# Designing a nanobody against an antibiotic biosynthesis monooxygenase

A proline stands out from a surface loop of our target, an antibiotic biosynthesis monooxygenase, and the starting nanobody cups it with aromatic and aliphatic side chains. Every structure and binding effect described here is computed, not measured.

Target sequence: MIMRTWRGWTRREDADAYADYLMETGHPGYVSTPGNQGVTFTRRDDGDRTEFFLVTLWESWEAVRAFAGDEPGTAVFYPQDDRYLVDRETTVDHFEVFAH

Starting nanobody: QLQLVESGGGLVQAGGSLRLSCTASGSTFSMGWFRQGPGKEREFVAVISSSGRYTYYVDSVKGRFTISRDNAKNTLYLQMNSLKSEDTAVYYCAARGRPDSPLDYWGKGTRVTVSS

Here is the predicted structure of the unmutated complex.
């Protein structure tokens, strides 16, 4: 089982809109993807910003690579992300899940 | 608007082979095959990455089915060997229009019937 993680930050005033955007786009996309085994989106306020921490679980590296392709560690962004994000990780981290 | 057209379905005897094709009207990202048997919900069969390098299969078809793609022809394939009656279904081609979006584009399906 492989965990993928990503972090992004919005202005606090944009946080609710970004959360709605994620629930309309990214979240359903991950849940419906073959080999996905869980999707957990979290947020916390930090001063004038809100941090988003997105976690997805995958059956295997085979499932991850079939989804993400040749560069699974590179984050993919759409133009609408620039509307919300004031900071972002450009990479996606991967972890082997040894217990959960 | 991306369009997907499946072909290659038909009637085949158990133990036989069949090759499905799906032609896309333009460039795609990851693609896959899904199927819906009589009275069942649509289920995942196989997916392939945008480059065609990486594949992922449901356990029930592993070792019998092979997904591949020819990006020069915008065409997805499913080679089905050692067919069983439980493989009887309408087979649907699906594709992502963007790298990590949902599988948003679907064909109309092609029927495969495996007779005993």
């Amino acid at each position: 089982m492989i965990m993928r993680t990503w972090r992004g930050w919005t202005r606090r005033e944009d946080a609710d809109a970004y959360a709605d955007y994620l629930m309309e786009t990214g979240h359903p996309g991950y849940v419906s993807t073959p080999g996905n085994q869980g999707v957990t989106f979290t947020r916390r306020d930090d001063g004038d910003r809100t941090e988003f921490f997105l976690v997805t679980l995958w059956e295997s590296w085979e499932a991850v690579r079939a989804f993400a392709g040749d560069e699974p560690g590179t984050a993919v962004f759409y133009p609408q992300d620039d509307r919300y994000l004031v900071d972002r990780e450009t990479t996606v981290d991967h972890f082997e899940v040894f217990a959960h | 608007q991306l369009q997907l057209v499946e072909s290659g379905g038909g009637l085949v005897q158990a133990g036989g082979s069949l090759r499905l094709s799906c032609t896309a009207s333009g460039s795609t990202f990851s693609m896959g095959w899904f199927r819906q048997g009589p009275g069942k919900e649509r289920e995942f069969v196989a997916v392939i990455s945008s480059s065609g390098r990486y594949t992922y299969y449901v356990d029930s078809v592993k070792g019998r089915f092979t997904i591949s793609r020819d990006n020069a022809k915008n065409t997805l394939y499913l080679q089905m060997n050692s067919l069983k009656s439980e493989d009887t279904a309408v087979y649907y081609c699906a594709a992502r229009g963007r790298p990590d979006s949902p599988l948003d584009y679907w064909g109309k399906g092609t029927r495969v019937t495996v007779s005993s």

Numbering runs sequentially along each chain, without an antibody scheme. That proline is target Pro34, surrounded by binder Phe34, Phe44, Val47 and Tyr56. The binder's second recognition loop, CDR2, meets the target from Glu62 to Asp70, while the third, CDR3, reaches target Phe67, Val76 and Tyr78. Each variant is compared with the parent sequence, the best design up to that point.

## Tyr56→His + Pro102→Ala

Problem: What do smaller side chains at the edge of CDR2 and in CDR3 do?

Solution: The pair is computed to be strongly unfavorable. Binder Tyr56 lies against target Pro34, Gly35, Glu62 and Ala63 and hydrogen-bonds to Glu59, while binder Pro102 touches target Gly29. The variant has no reliable modelled placement. Histidine may be too short to span tyrosine's contacts, though either mutation could be responsible.

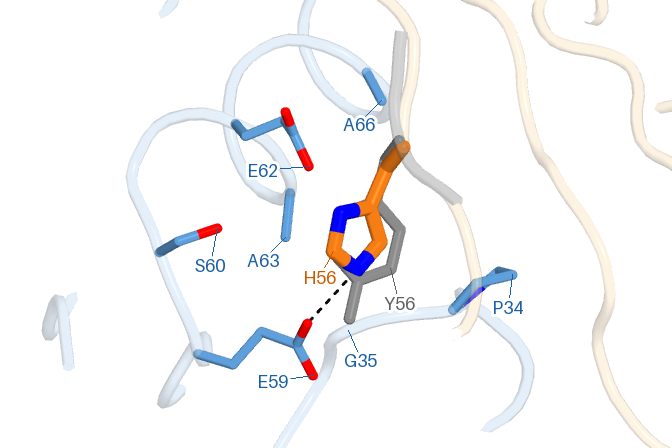
Tyr56→His, with the old side chain gray, the new one orange, and target residues including Pro34, Glu59 and Glu62 blue. Only one of the repeated predictions is pictured each time, with dashes for its possible hydrogen bonds; the text counts only contacts that most of the models share.

## Ser49→Pro + Tyr54→His

Problem: How does CDR2 respond to a proline and a histidine?

Solution: This variant is also computed to be highly unfavorable. In the parent sequence, Ser49 touches target Ala66, and Tyr54 covers target Arg65, Gly69 and Asp70. No dependable complex emerges afterward. Proline removes a backbone NH and could distort the loop's base, but its effect is not isolated.

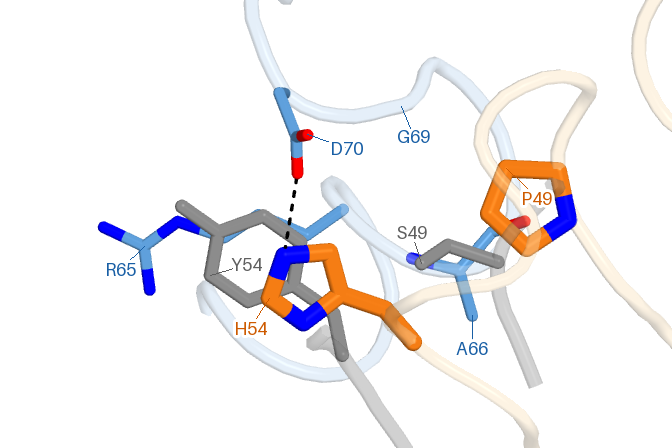
Ser49→Pro + Tyr54→His beside target Arg65, Ala66, Gly69 and Asp70.

## Asp100→Glu

Problem: Does lengthening a CDR3 acid by one carbon matter?

Solution: Yes, the mutation is computed to be strongly favorable. Binder Asp100 rests on target Phe67 and makes a backbone hydrogen bond to Tyr78. Glu100 keeps Phe67, adds target Val76 and forms a salt bridge with target Arg4, while binder Pro99 and Ser101 take over the backbone bonding to Tyr78. The extra methylene probably brings the carboxylate within reach of the arginine. Glu100 joins the parent sequence.

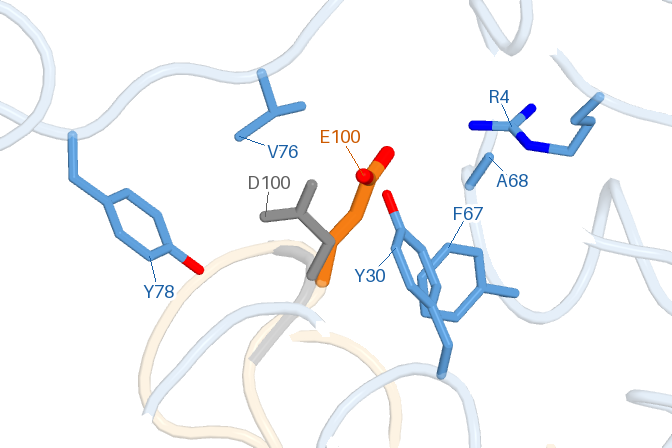
Asp100→Glu among target Arg4, Phe67, Val76 and Tyr78.

## Pro99→Met + Glu100→Leu

Problem: What happens with two flexible, hydrophobic side chains in CDR3?

Solution: The computed effect is unfavorable by a wide margin. In the parent sequence, Pro99 makes a backbone hydrogen bond to target Tyr78, and Glu100 pairs with target Arg4. The variant cannot be placed with confidence. Leucine cannot form that salt bridge, and losing proline may also loosen the loop.

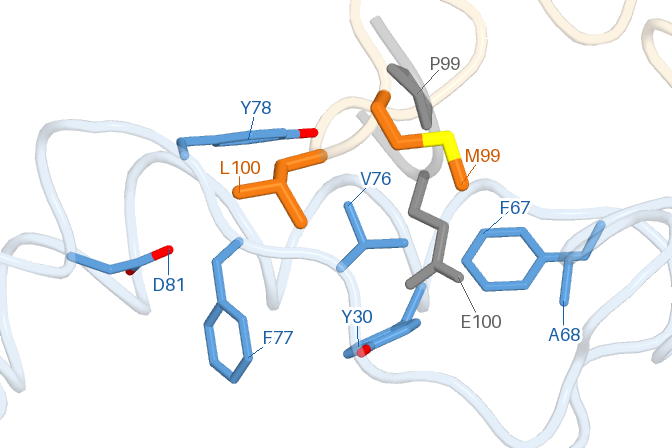
Pro99→Met + Glu100→Leu, laid onto the earlier design's pose, near target Phe67, Val76 and Tyr78.

## Arg98→Gly

Problem: What follows from removing a long CDR3 side chain?

Solution: The removal is computed to be unfavorable. Binder Arg98 leans on target Tyr78, which glycine only grazes. The backbone hydrogen bond to Tyr78 shifts from binder Pro99, now packed against that residue, to Glu100, and binder Ser51 loses its bond to target Asp70. A side chain here probably helps cover the ring and steady the loop.

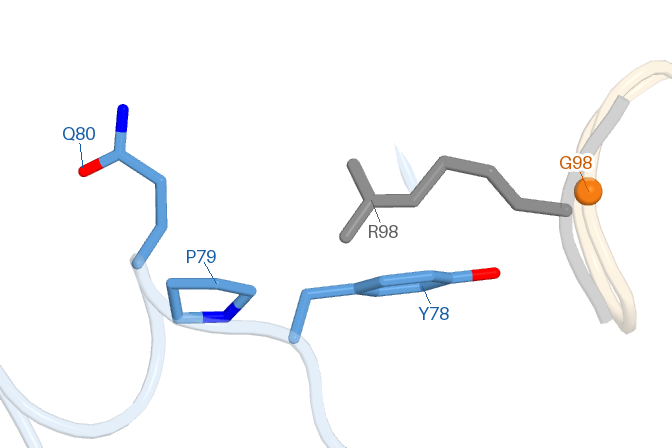
Arg98→Gly next to target Tyr78, Pro79 and Gln80.

## Tyr54→Phe + Ser101→Thr

Problem: How do one hydroxyl fewer and one methyl more play out?

Solution: Together they are computed to be strongly unfavorable. Binder Phe54 keeps tyrosine's contacts, and Arg53 gains packing against target Asp70. Binder Thr101 touches target Tyr78 but lacks serine's backbone hydrogen bond to it. Threonine's branching may disturb the loop, although these modest contact changes do not fully explain so large an effect.

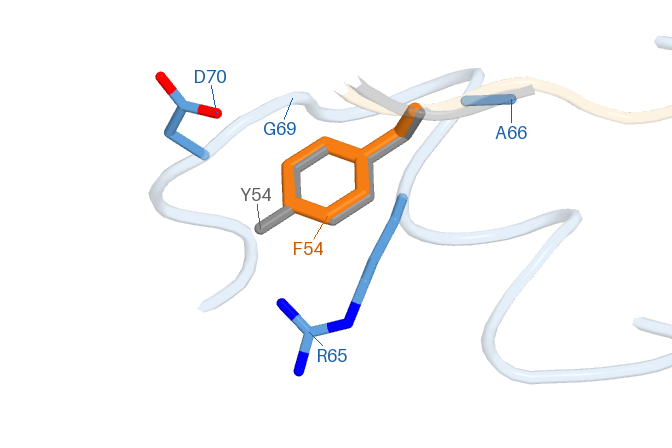
Tyr54→Phe against target Arg65, Gly69 and Asp70.

## Ser51→Gln + Glu100→Val

Problem: What about a longer amide in CDR2 with a branched hydrophobe in CDR3?

Solution: The combination is computed to be very unfavorable. It replaces two polar partners, binder Ser51 for target Asp70 and binder Glu100 for target Arg4, and yields no trustworthy binding geometry. Valine has no charge to offer, and glutamine may be too long for serine's place.

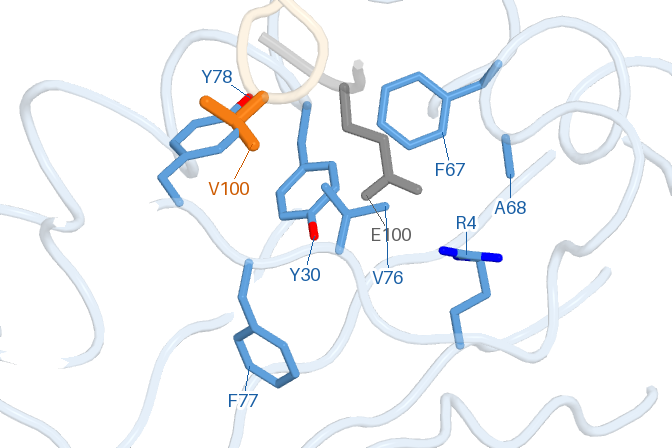
Glu100→Val, overlaid on the earlier design's pose, with target Arg4, Phe67 and Val76.

## Arg96→Leu + Ser101→Ile

Problem: How does CDR3 fare when two polar residues turn aliphatic?

Solution: A large unfavorable shift is computed. Binder Arg96 hydrogen-bonds to target Thr33 and lies against Phe67, while binder Ser101 makes a backbone bond to target Tyr78. The new contacts are too uncertain to read. Like threonine, isoleucine branches close to the backbone and may fit poorly, but neither is tested alone.

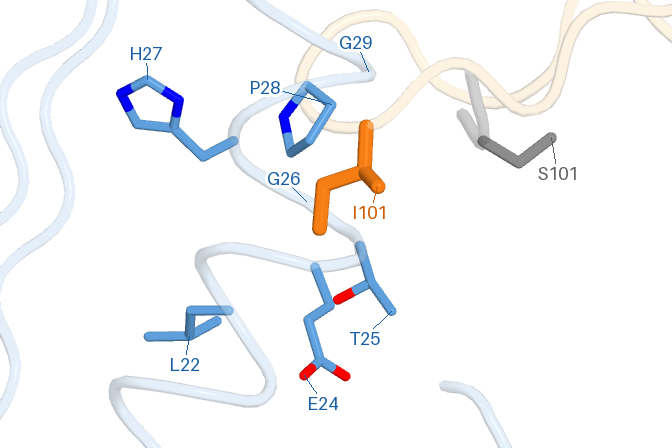
Ser101→Ile, superimposed on the earlier design's pose, near target Thr25, Pro28 and Gly29.

## Tyr54→Thr + Glu100→Gly

Problem: What comes of trimming a side chain in both CDR2 and CDR3?

Solution: This is computed to be strongly unfavorable. The binder gives up the ring covering target Arg65, Gly69 and Asp70 as well as the acid facing target Arg4, and no convincing complex results. Lost charge and added glycine flexibility are both plausible causes.

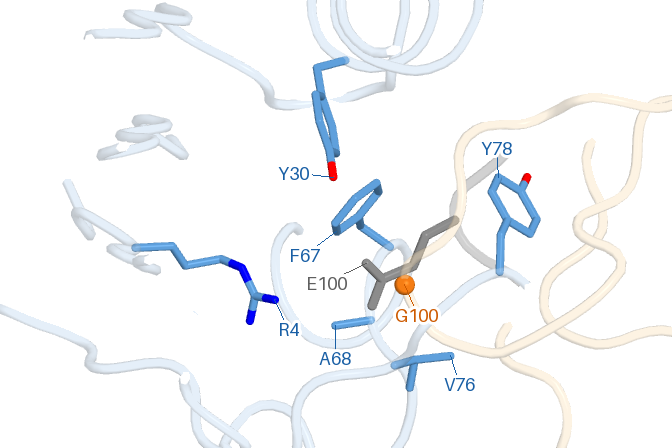
Glu100→Gly with target Arg4, Phe67, Val76 and Tyr78.

## Tyr54→Ala + Glu100→Tyr

Problem: What if CDR2 loses a tyrosine and CDR3 gains one?

Solution: The exchange is computed to be unfavorable. Binder Ala54 retains only target Arg65, though neighboring Arg53 now packs against target Asp70. Binder Tyr100 still covers target Phe67 and Val76, without the salt bridge. Its ring seems to replace glutamate's packing but not its charge.

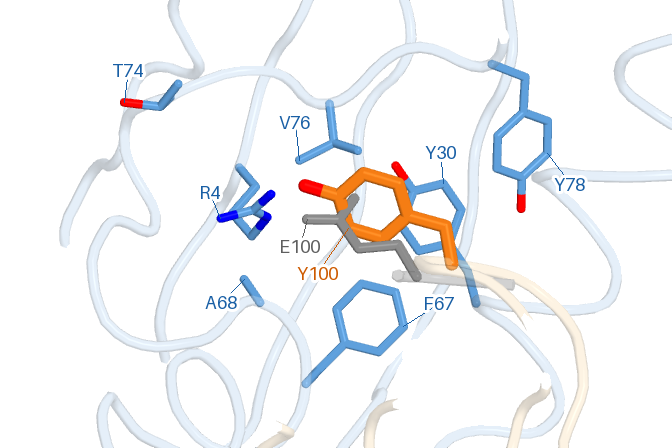
Glu100→Tyr facing target Arg4, Phe67 and Val76.

## Arg98→Leu

Problem: Does it matter whether this CDR3 side chain is charged?

Solution: Apparently little, as the mutation is computed to be about neutral. Binder Leu98 rests on target Tyr78 just as arginine does. Together with the glycine result, this suggests that the position needs bulk against the ring more than charge. The parent sequence keeps Arg98.

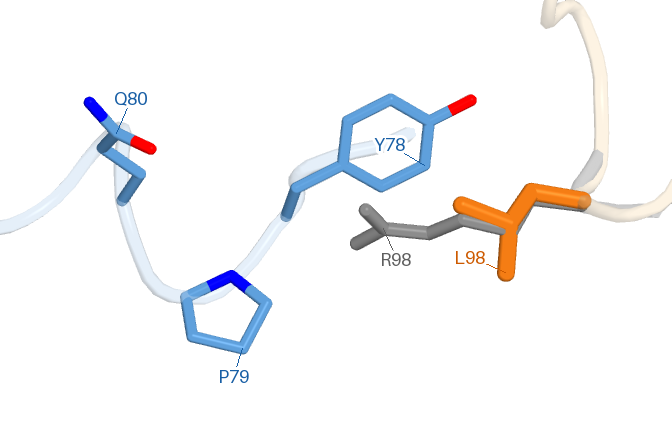
Arg98→Leu beside target Tyr78, Pro79 and Gln80.

## Ser30→Met + Pro102→Ala

Problem: How does a longer side chain in CDR1 combine with a smaller one in CDR3?

Solution: The pair is computed to be favorable. Binder Ser30 hardly reaches target Ala66, whereas Met30 settles against Thr33, Ala66 and Phe67. Binder Pro102 touches target Pro28 and Gly29 in the parent sequence, and Ala102 keeps only Pro28. Flexible methionine filling a largely nonpolar patch is the likelier explanation, though it is not isolated. Both mutations carry forward.

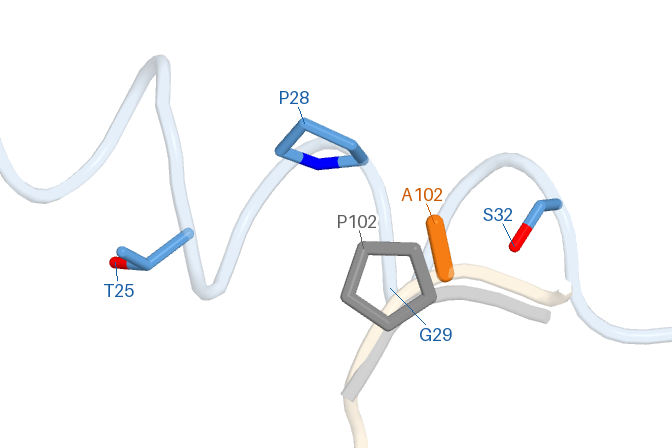
Pro102→Ala near target Pro28, Gly29 and Ser32.

## Arg96→Asn + Gly97→Asp

Problem: What does making the start of CDR3 more negative do?

Solution: The computed result is favorable. Binder Arg96's contacts with target Thr33 and Phe67 disappear, and neither Asn96 nor Asp97 touches the target steadily. Binder Glu100 gains target Ala68, while binder Ala102 leaves target Pro28. These contacts do not explain the gain, which may involve loop shape or charge. Both mutations enter the parent sequence.

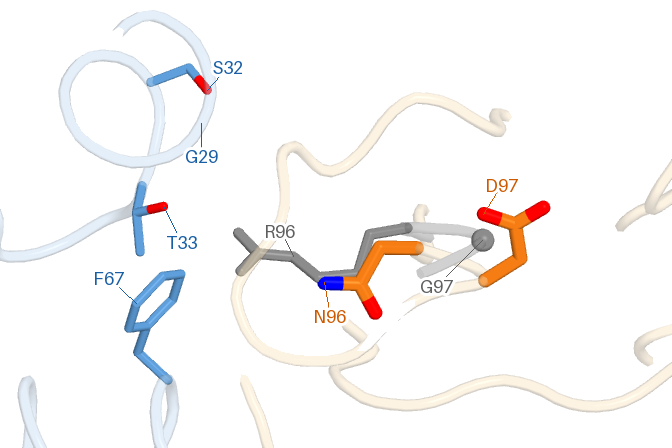
Arg96→Asn + Gly97→Asp with target Gly29, Ser32, Thr33 and Phe67.

## Asp97→Gly + Pro99→Gly

Problem: How does CDR3 respond to two glycines?

Solution: They are computed to be highly unfavorable. Binder position 97 has no lasting target contact either way. Gly99 preserves the backbone hydrogen bond to target Tyr78 but loses proline's packing against Val76 and Tyr78. A more flexible loop probably also costs more to order on binding.

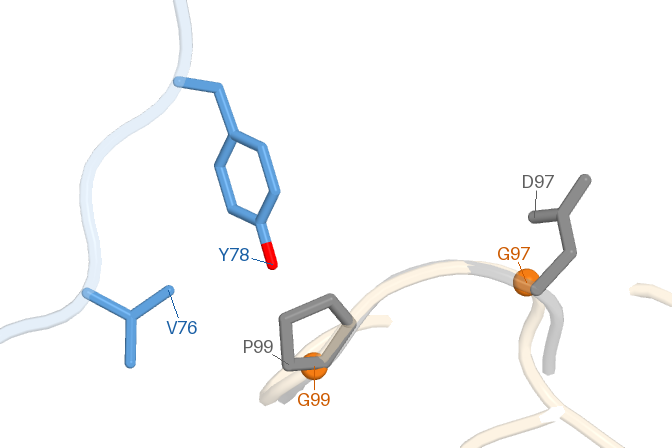
Asp97→Gly + Pro99→Gly alongside target Val76 and Tyr78.

## Tyr54→Asn

Problem: What happens when a small amide replaces a CDR2 ring?

Solution: The swap is computed to be roughly neutral. Binder Asn54 still touches target Arg65 and trades packing against Gly69 and Asp70 for a hydrogen bond to Asp70. That bond plausibly offsets the lost surface. Tyr54 stays in the parent sequence.

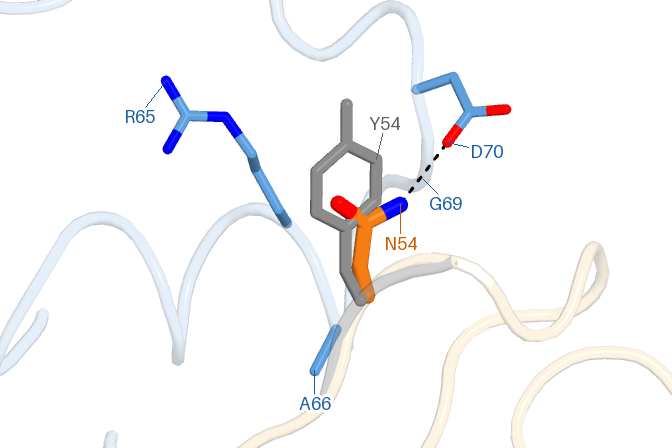
Tyr54→Asn next to target Arg65, Gly69 and Asp70.

## Tyr54→Val + Tyr56→Lys

Problem: What if two nearby tyrosines become valine and lysine?

Solution: The variant is computed to be strongly unfavorable. Binder Val54 leaves tyrosine's partners for target Glu62, and Lys56 holds no steady contact despite the nearby glutamates. Binder Ser51 also loses its bond to target Asp70. New contacts, binder Phe29 with target Gly69 and a backbone bond from binder Glu100 to target Phe67, apparently cannot compensate.

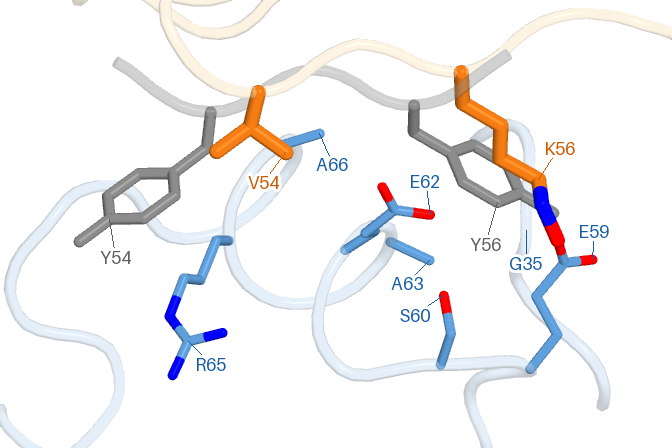
Tyr54→Val + Tyr56→Lys among target Glu59, Glu62, Ala63 and Arg65.

## The resulting design

The best design carries Ser30→Met + Arg96→Asn + Gly97→Asp + Asp100→Glu + Pro102→Ala. It is computed to be far more favorable than the start, with a confidently predicted interface.

Final sequence: QLQLVESGGGLVQAGGSLRLSCTASGSTFMMGWFRQGPGKEREFVAVISSSGRYTYYVDSVKGRFTISRDNAKNTLYLQMNSLKSEDTAVYYCAANDRPESALDYWGKGTRVTVSS

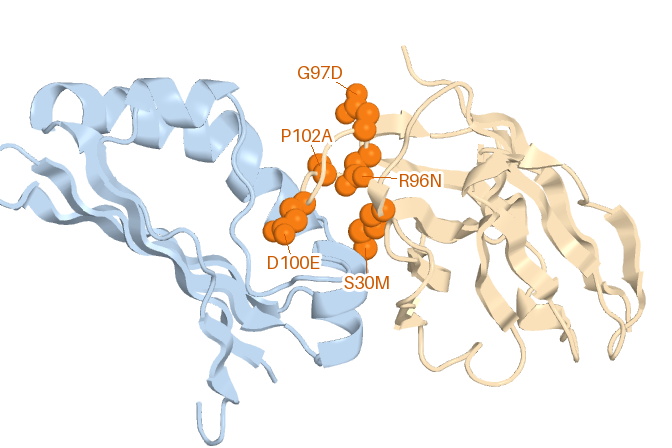
The whole final complex, target pale blue and binder pale orange, with side chains that differ from the start as orange spheres.

## What this target wants

The predictions most clearly favor glutamate at binder position 100, long enough to reach target Arg4 while lying across Phe67 and Val76. Around target Tyr78, they favor binder Pro99, Ser101 and a substantial side chain at 98, either arginine or leucine.

The preferred design also keeps binder Phe34, Phe44, Val47 and Tyr56 around target Pro34, with binder Ser51 and Arg53 as polar partners for target Asp70. Binder position 54 accepts a packing tyrosine or a hydrogen-bonding asparagine. Met30 with Ala102, and Asn96 with Asp97, are supported only as pairs.

The predictions argue against glycine at binder position 98. They also discourage removing the acid at 100, replacing Tyr56 or Pro99, and branching at 101, although those warnings all come from variants with two mutations.